Student: The target is a DUF4189 domain-containing protein from an uncultured Haemophilus species, with the sequence PPILEFPNWWSVIAYNPQNGAFGYGEGSMIKPAQNKALKDCELASNDANKQHCQIVIEANHDCVALATGDSPGKYAAVRNSRVKRAEAEQEALAACKTNSANCSITFSACEK

The starting design is a 67-residue minibinder: VEAYIDRDGRVTLDRDGGDDPVSFSATAPDDYDLAREFYAIASNPDLTDEEYDAQAEDFLRRLEARR

A model of the two together, with the target as the first chain:
């Protein structure tokens, strides 16, 4: 049988725009990465709000970034095909600032 | 079902909220078919969250029964 190979590395952010909770998952397998992100977002949310957790970005072999603004509904998540975390963060900040006066990076990650 | 695979190919599964994780190695000869089976489930982008949870749970129960 063929050698098992891991050609993918997924990075997934889930976010709850009602309260600002987020979760992150990564790995070679898309479903566990999504599951980890959603479950962490749900654990950070209360029971009344956990159903609002949704995947806002997923990327394969890319960087992802999440910026949040003045309220939980003012956010941006991006991915880019570049290997530099700072570029993804700047893109997320720029996107977040189109609808919020104050934005900061809440999370970012690149494939290792 | 929570799952991850580390850099050395070790797969760890744990039920949501569980404290009894099960591990096997994608590179170990004795676990190769298990790793292939789970990887096919976990890497299938066409599964809904509910389908993944059901298939991953079924896999975990079968794994536990073999031990």
């Amino acid at each position: 049988p063929p050698i098992l190979e891991f050609p993918n590395w997924w990075s997934v952010i889930a976010y709850n725009p009602q309260n600002g909770a987020f979760g992150y998952g990564e790995g070679s397998m898309i479903k566990p990465a999504q599951n980890k992100a959603l479950k962490d977002c749900e654990l950070a949310s209360n029971d009344a709000n956990k159903q609002h957790c949704q995947i806002v970005i997923e990327a394969n072999h890319d960087c992802v970034a999440l910026a949040t603004g003045d309220s939980p509904g003012k956010y941006a998540a991006v991915r880019n095909s570049r290997v530099k975390r700072a570029e993804a963060e700047q893109e997320a900040l720029a996107a977040c600032k189109t609808n919020s006066a104050n934005c900061s990076i809440t999370f970012s990650a690149c494939e290792k | 079902v929570e799952a991850y695979i580390d850099r050395d190919g070790r797969v760890t599964l744990d039920r949501d909220g569980g404290d009894d994780p099960v591990s096997f190695s994608a590179t170990a000869p004795d676990d190769y078919d298990l790793a292939r089976e789970f990887y096919a489930i976990a890497s299938n982008p066409d599964l809904t969250d509910e389908e993944y949870d059901a298939q991953a749970e079924d896999f975990l129960r079968r794994l536990e029964a073999r031990r």

How does it sit?

Tutor: Its first strand and both helices gather around the target's Met29, Lys31 and Pro32. The binder's Tyr32 lies along the target's N-terminal loop, while its Ile5 and Tyr39 both touch the target's Phe6 and Met29. Every structure and effect here comes from computer prediction, not measurement.

Student: Assume the binder carries p.Ile5Thr. Is binding predicted to drop?

Tutor: No, it is predicted to stay about level. Threonine keeps the contact with the target's Met29 and trades Phe6 for a hydrogen bond to the Ser28 backbone, apparently an even exchange. Isoleucine stays.

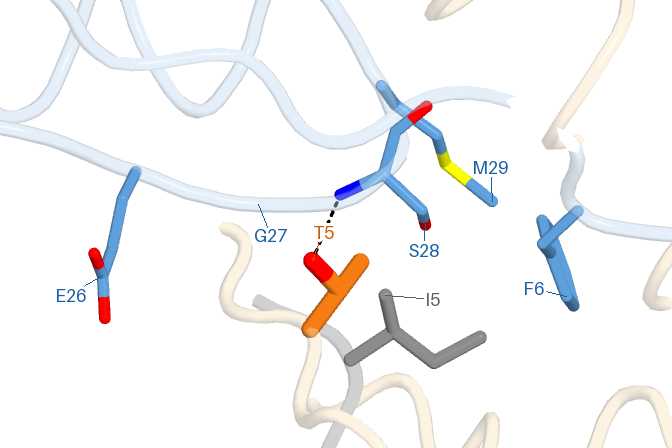
The binder's p.Ile5Thr, old side chain gray and new orange, with the target's Phe6, Ser28 and Met29 in blue. These views use one predicted model apiece and draw its polar contacts as dashes; the text goes by what most predictions agree on, which may be fewer bonds.

Student: What is the predicted consequence of p.Ile41Val?

Tutor: Decline, and a steep one, leaving no reliable placement on the target. Ile41 only grazes the target's Lys31, so contacts don't explain this.

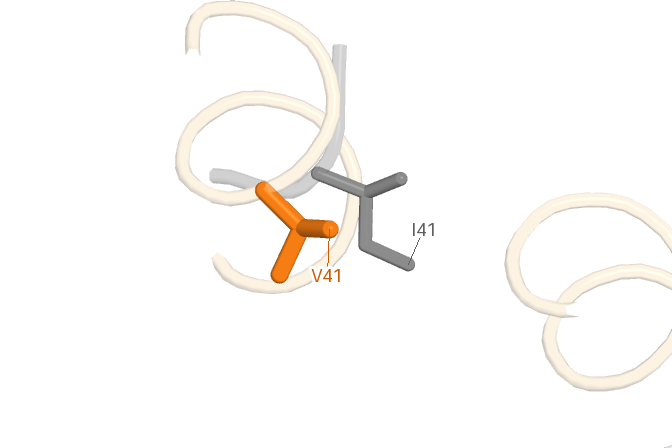
The binder's p.Ile41Val, laid onto the earlier pose.

Student: Suppose we introduce p.Ile5Arg. What happens?

Tutor: Probably little change in predicted binding. Arginine loses the target's Met29 but still rests on Phe6, perhaps through its hydrocarbon stem. The working design is unchanged.

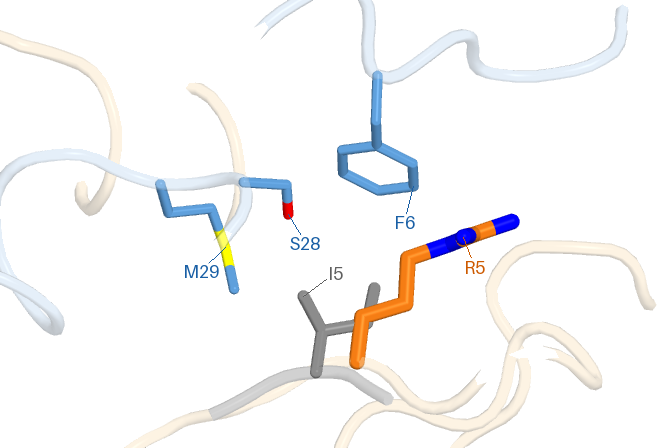
The binder's p.Ile5Arg beside the target's Phe6, Ser28 and Met29.

Student: Would you keep p.Ile5Ala or drop it?

Tutor: Drop it; predicted binding suffers and the pose becomes uncertain. A lone methyl is probably too small to replace isoleucine against the target's Phe6 and Met29.

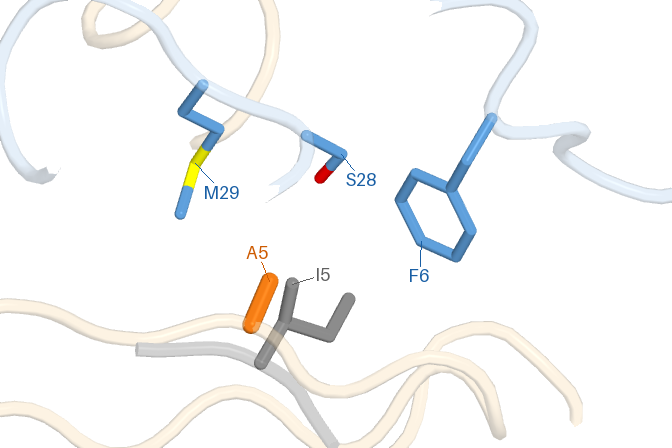
The binder's p.Ile5Ala with the target's Phe6, Ser28 and Met29.

Student: Is the modelled complex favoured or disfavoured by p.Tyr52Glu?

Tutor: Strongly disfavoured, with no dependable pose. Tyrosine covers the target's Lys31, Pro32 and Asn35. Glutamate could complement the lysine's charge, but this patch seems to need the ring's broad surface.

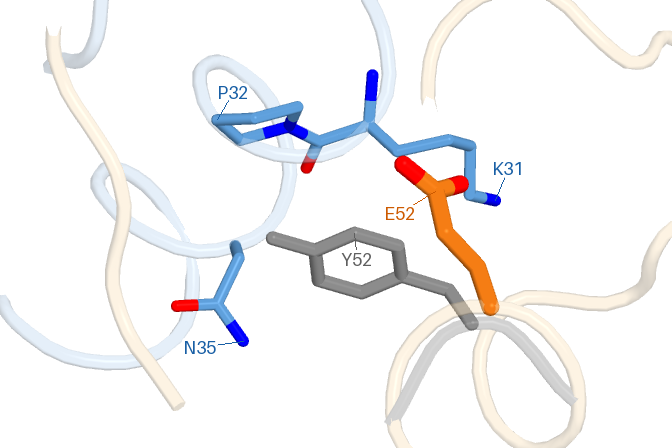
The binder's p.Tyr52Glu, laid onto the earlier pose by the target's Lys31, Pro32 and Asn35.

Student: Assume p.Ala26Val and p.Ile41Leu come together. Is binding predicted to drop?

Tutor: Yes, and the placement becomes doubtful. Ala26 only brushes the target's Leu4 and Phe6, as Ile41 does its Lys31. Either mutation could be responsible.

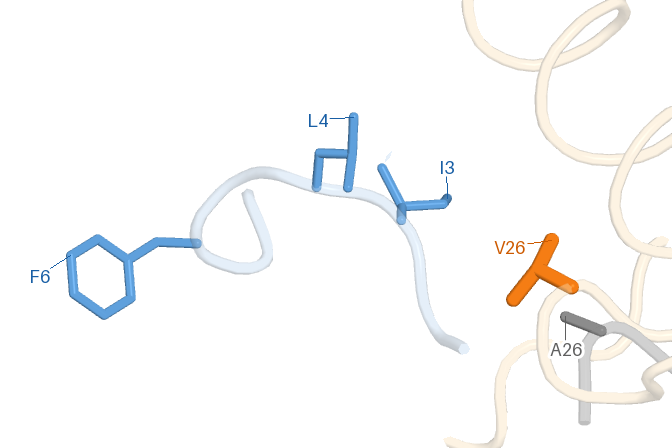
The binder's p.Ala26Val near the target's Ile3, Leu4 and Phe6.

Student: A verdict on the predicted effect of p.Tyr39Leu?

Tutor: Decline. It is large, and no convincing pose remains. Leucine is hydrophobic, but probably lacks tyrosine's reach and flat face for spanning the target's Phe6 and Met29.

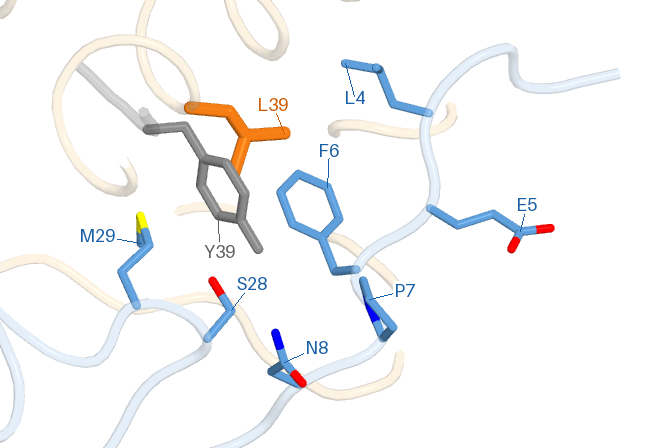
The binder's p.Tyr39Leu with the target's Leu4, Phe6 and Met29.

Student: What would p.Pro45Arg do to binding?

Tutor: It would likely improve, by the prediction. Proline hardly reaches the target's Ile30 from its loop. Arginine lies against Ile30 and Trp10 and forms a salt bridge with Glu58, so extra reach plausibly helps. This becomes the working design.

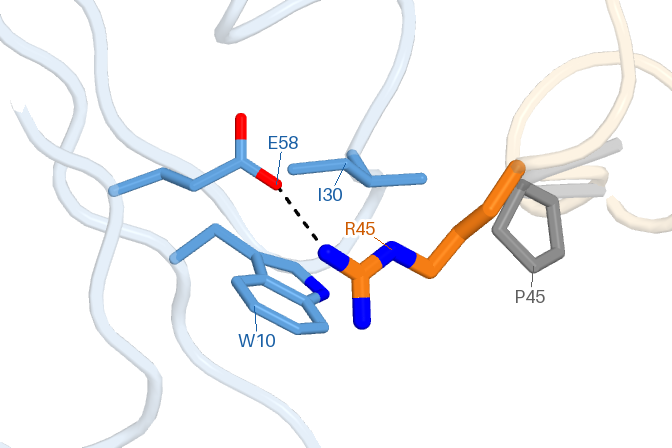
The binder's p.Pro45Arg with the target's Trp10, Ile30 and Glu58.

Student: Keep or drop p.Ile5Glu combined with p.Arg45Leu?

Tutor: Drop them; predicted binding suffers badly, with no trustworthy pose. Glutamate puts a negative charge by the target's nonpolar Phe6 and Met29, and leucine cannot pair with its Glu58. Their effects can't be separated.

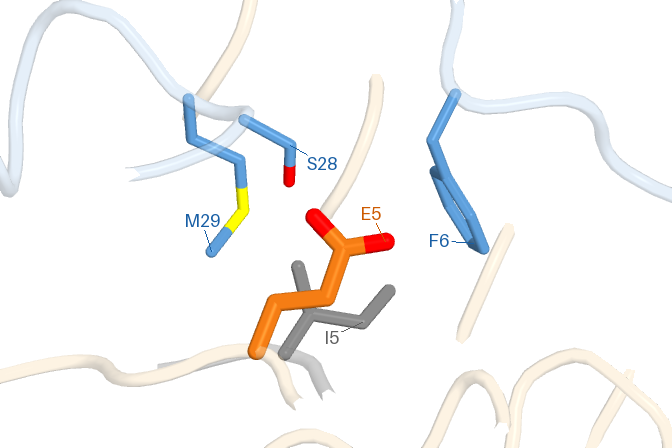
The binder's p.Ile5Glu, laid onto the earlier pose near the target's Phe6, Ser28 and Met29.

Student: Does p.Ile41Thr favour or disfavour the predicted complex?

Tutor: It heavily disfavours it, leaving the pose unresolved. Since Ile41 scarcely meets the target's Lys31, yet valine and threonine both fare poorly, it may support the binder's own fold.

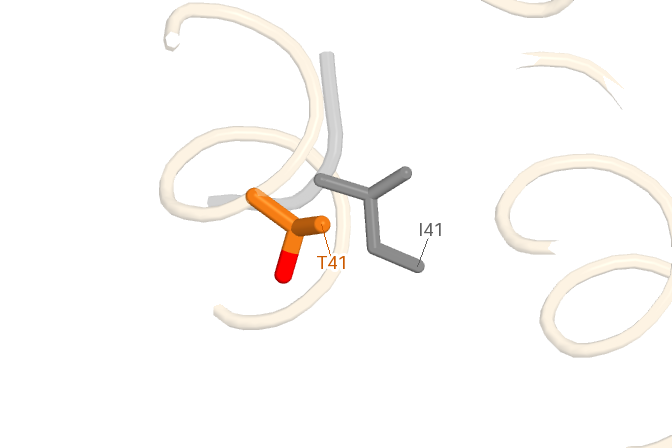
The binder's p.Ile41Thr, superimposed on the earlier pose.

Student: With p.Ile5Val, is binding predicted to drop?

Tutor: No, it is predicted to rise substantially. Valine keeps the target's Phe6 and Met29 and adds packing and a backbone-to-backbone hydrogen bond with Ser28. The binder's Asp6 backbone also bonds to Ser28, and its Glu2 pairs with the target's Lys36, though near the like-charged Asp40. The binder's Phe38 leaves Met29. Valine may let the strand settle closer, as threonine seems to, while staying nonpolar. It joins the working design.

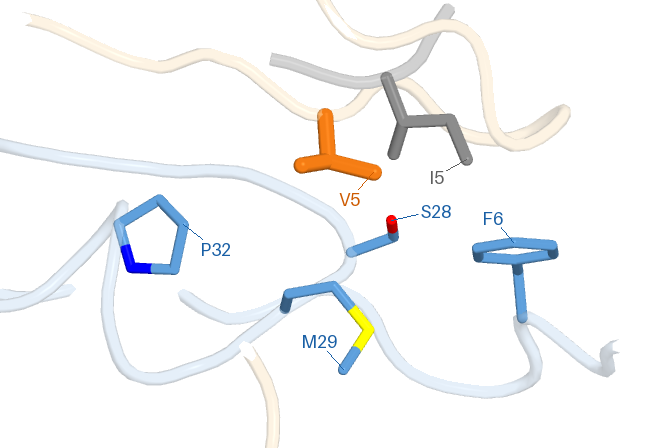
The binder's p.Ile5Val with the target's Phe6, Ser28, Met29 and Pro32.

Student: How would you sum up the prediction for p.Asp6Glu?

Tutor: Decline, a severe one. The backbone bond to the target's Ser28 goes, as do the binder's Glu2 salt bridge and its Tyr4 contact with the target's Trp9. The binder's Tyr32 and Phe38 gain packing, but the first strand appears dislodged. Why one extra methylene does this is unclear.

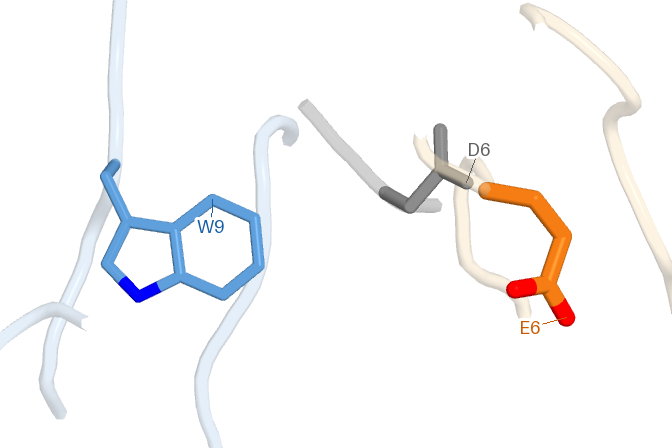
The binder's p.Asp6Glu near the target's Trp9.

Student: Suppose we introduce p.Tyr39Glu. What happens to binding?

Tutor: It is predicted to weaken greatly, with no credible pose. Tyrosine here touches the target's Leu4, Phe6 and Met29 and hydrogen-bonds to its Glu5 backbone. A carboxylate presumably suits that greasy patch poorly.

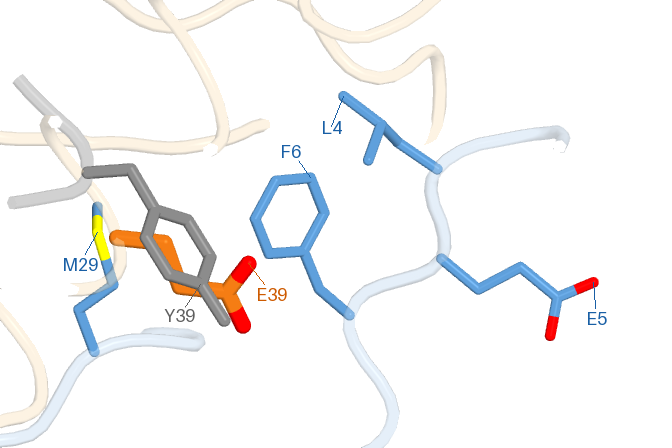
The binder's p.Tyr39Glu with the target's Leu4, Glu5, Phe6 and Met29.

Student: Would you keep p.Asp14Thr together with p.Arg61Asp?

Tutor: Keep them; predicted binding improves, so both enter the working design. Neither position, in the second strand and second helix, steadily touches the target before or after. Elsewhere, the binder's Tyr32 gains contacts with the target's Pro2 and Leu4, and its Glu2 rests on the target's Lys36, clear of Asp40. The effect looks indirect, and neither mutation can be credited alone.

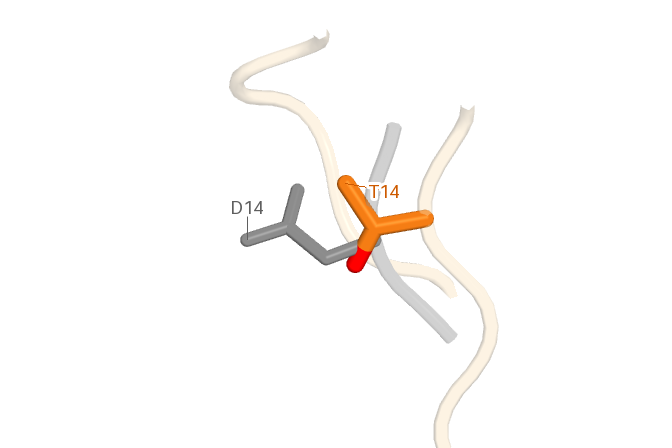
The binder's p.Asp14Thr, with no target residue close enough to draw.

Student: Is the modelled complex favoured by p.Asp6His plus p.Ala42Gly?

Tutor: Disfavoured, despite new contacts from the binder's Tyr4 and Val5. Both positions keep their backbone bonds, to the target's Ser28 and Lys31 respectively, but glycine loses alanine's packing on Met29 and Pro32. That missing methyl may matter, though histidine could contribute too.

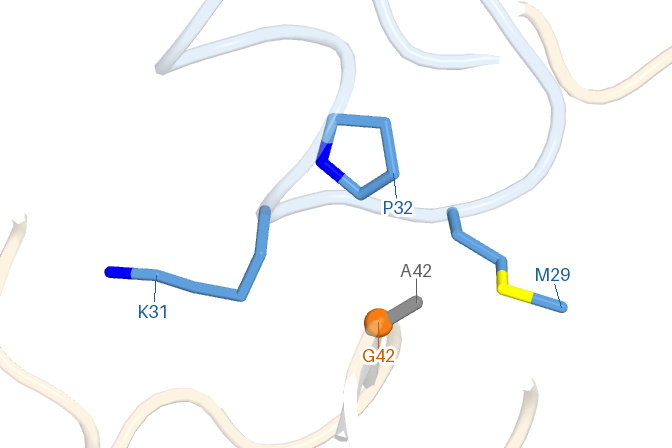
The binder's p.Ala42Gly with the target's Met29, Lys31 and Pro32.

Student: Assume p.Asp8Asn and p.Arg45Gln. Is binding predicted to drop?

Tutor: No, it should stay roughly level, so the working design stands. Position 8 skims the target's Phe6 either way. Glutamine keeps the contact with its Ile30 but loses the Glu58 salt bridge, suggesting that bridge is dispensable, unless asparagine compensates.

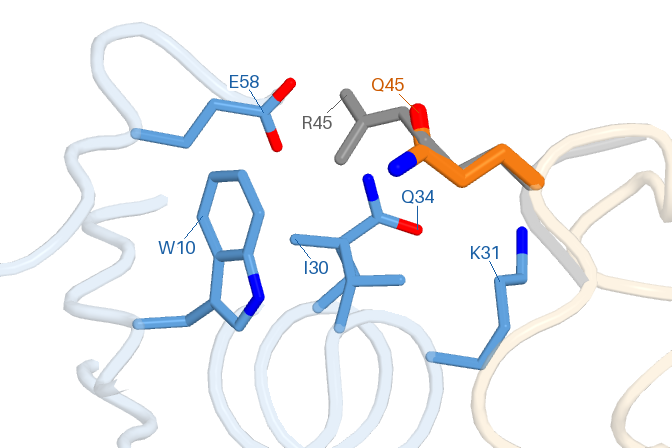
The binder's p.Arg45Gln with the target's Trp10, Ile30 and Glu58.

Student: And p.Tyr39Asn?

Tutor: Decline, as predicted binding goes. Asparagine retains the target's Leu4 and Met29 but misses Phe6, which the binder's Val5 and Ala26 now touch. The binder's Tyr32 also stops packing on the target's Pro2. Again the ring seems hard to replace.

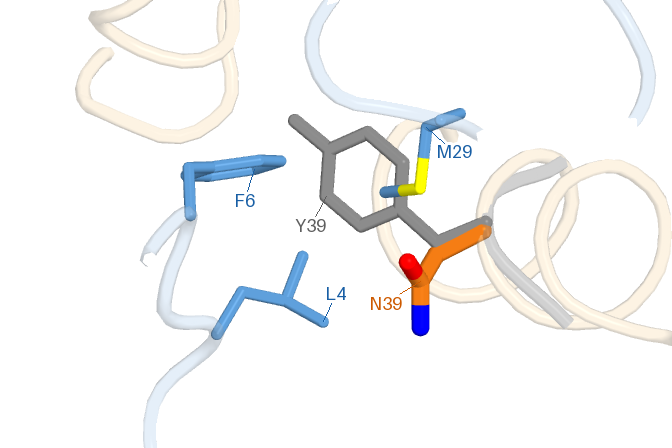
The binder's p.Tyr39Asn with the target's Leu4, Phe6 and Met29.

Student: What would happen with p.Glu2Lys?

Tutor: Predicted binding would weaken sharply. Glutamate packs against the target's Lys36 and forms a salt bridge with it. Lysine loses both and merely skirts Asn35, probably repelled by this lysine-rich helix.

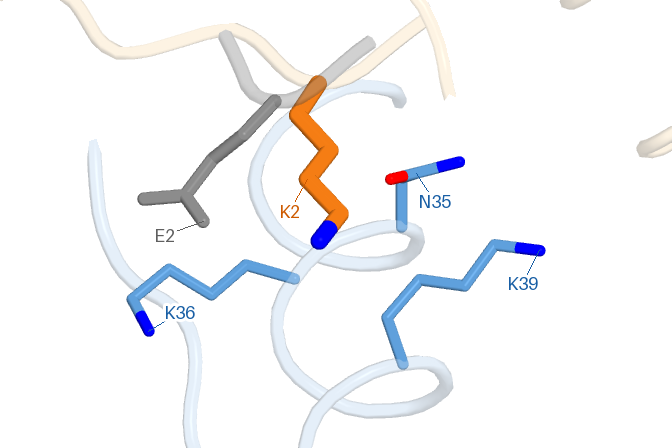
The binder's p.Glu2Lys with the target's Asn35, Lys36 and Lys39.

Student: Which design is best overall?

Tutor: The one carrying p.Ile5Val, p.Asp14Thr, p.Pro45Arg and p.Arg61Asp. It has a confidently modelled interface and is predicted to bind far better than the start: VEAYVDRDGRVTLTRDGGDDPVSFSATAPDDYDLAREFYAIASNRDLTDEEYDAQAEDFLDRLEARR

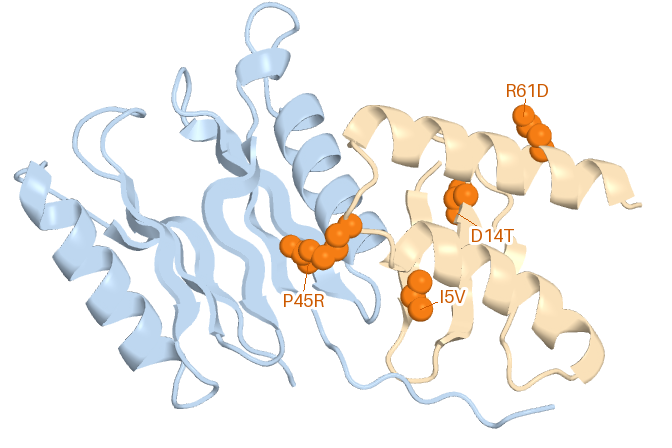
The final complex, target pale blue and binder pale orange, with side chains that differ from the start as orange spheres.

Student: So what does this target want from a binder?

Tutor: The predictions favour nonpolar cover for the target's Phe6, Met29 and Pro32, edged with hydrogen bonds and complementary charges. On the binder, that means compact valine at 5, with Asp6 beside it, so the strand can bond to the target's Ser28. It means tyrosines at 39 and 52, isoleucine at 41, and probably alanine at 42. Position 45 benefits from a long side chain reaching the target's Ile30, and position 2 from an acid facing its Lys36.

The predictions argue against replacing either tyrosine with something smaller or acidic, trimming position 5 to alanine, shrinking Ile41, lengthening Asp6 to glutamate, or putting a positive charge at position 2.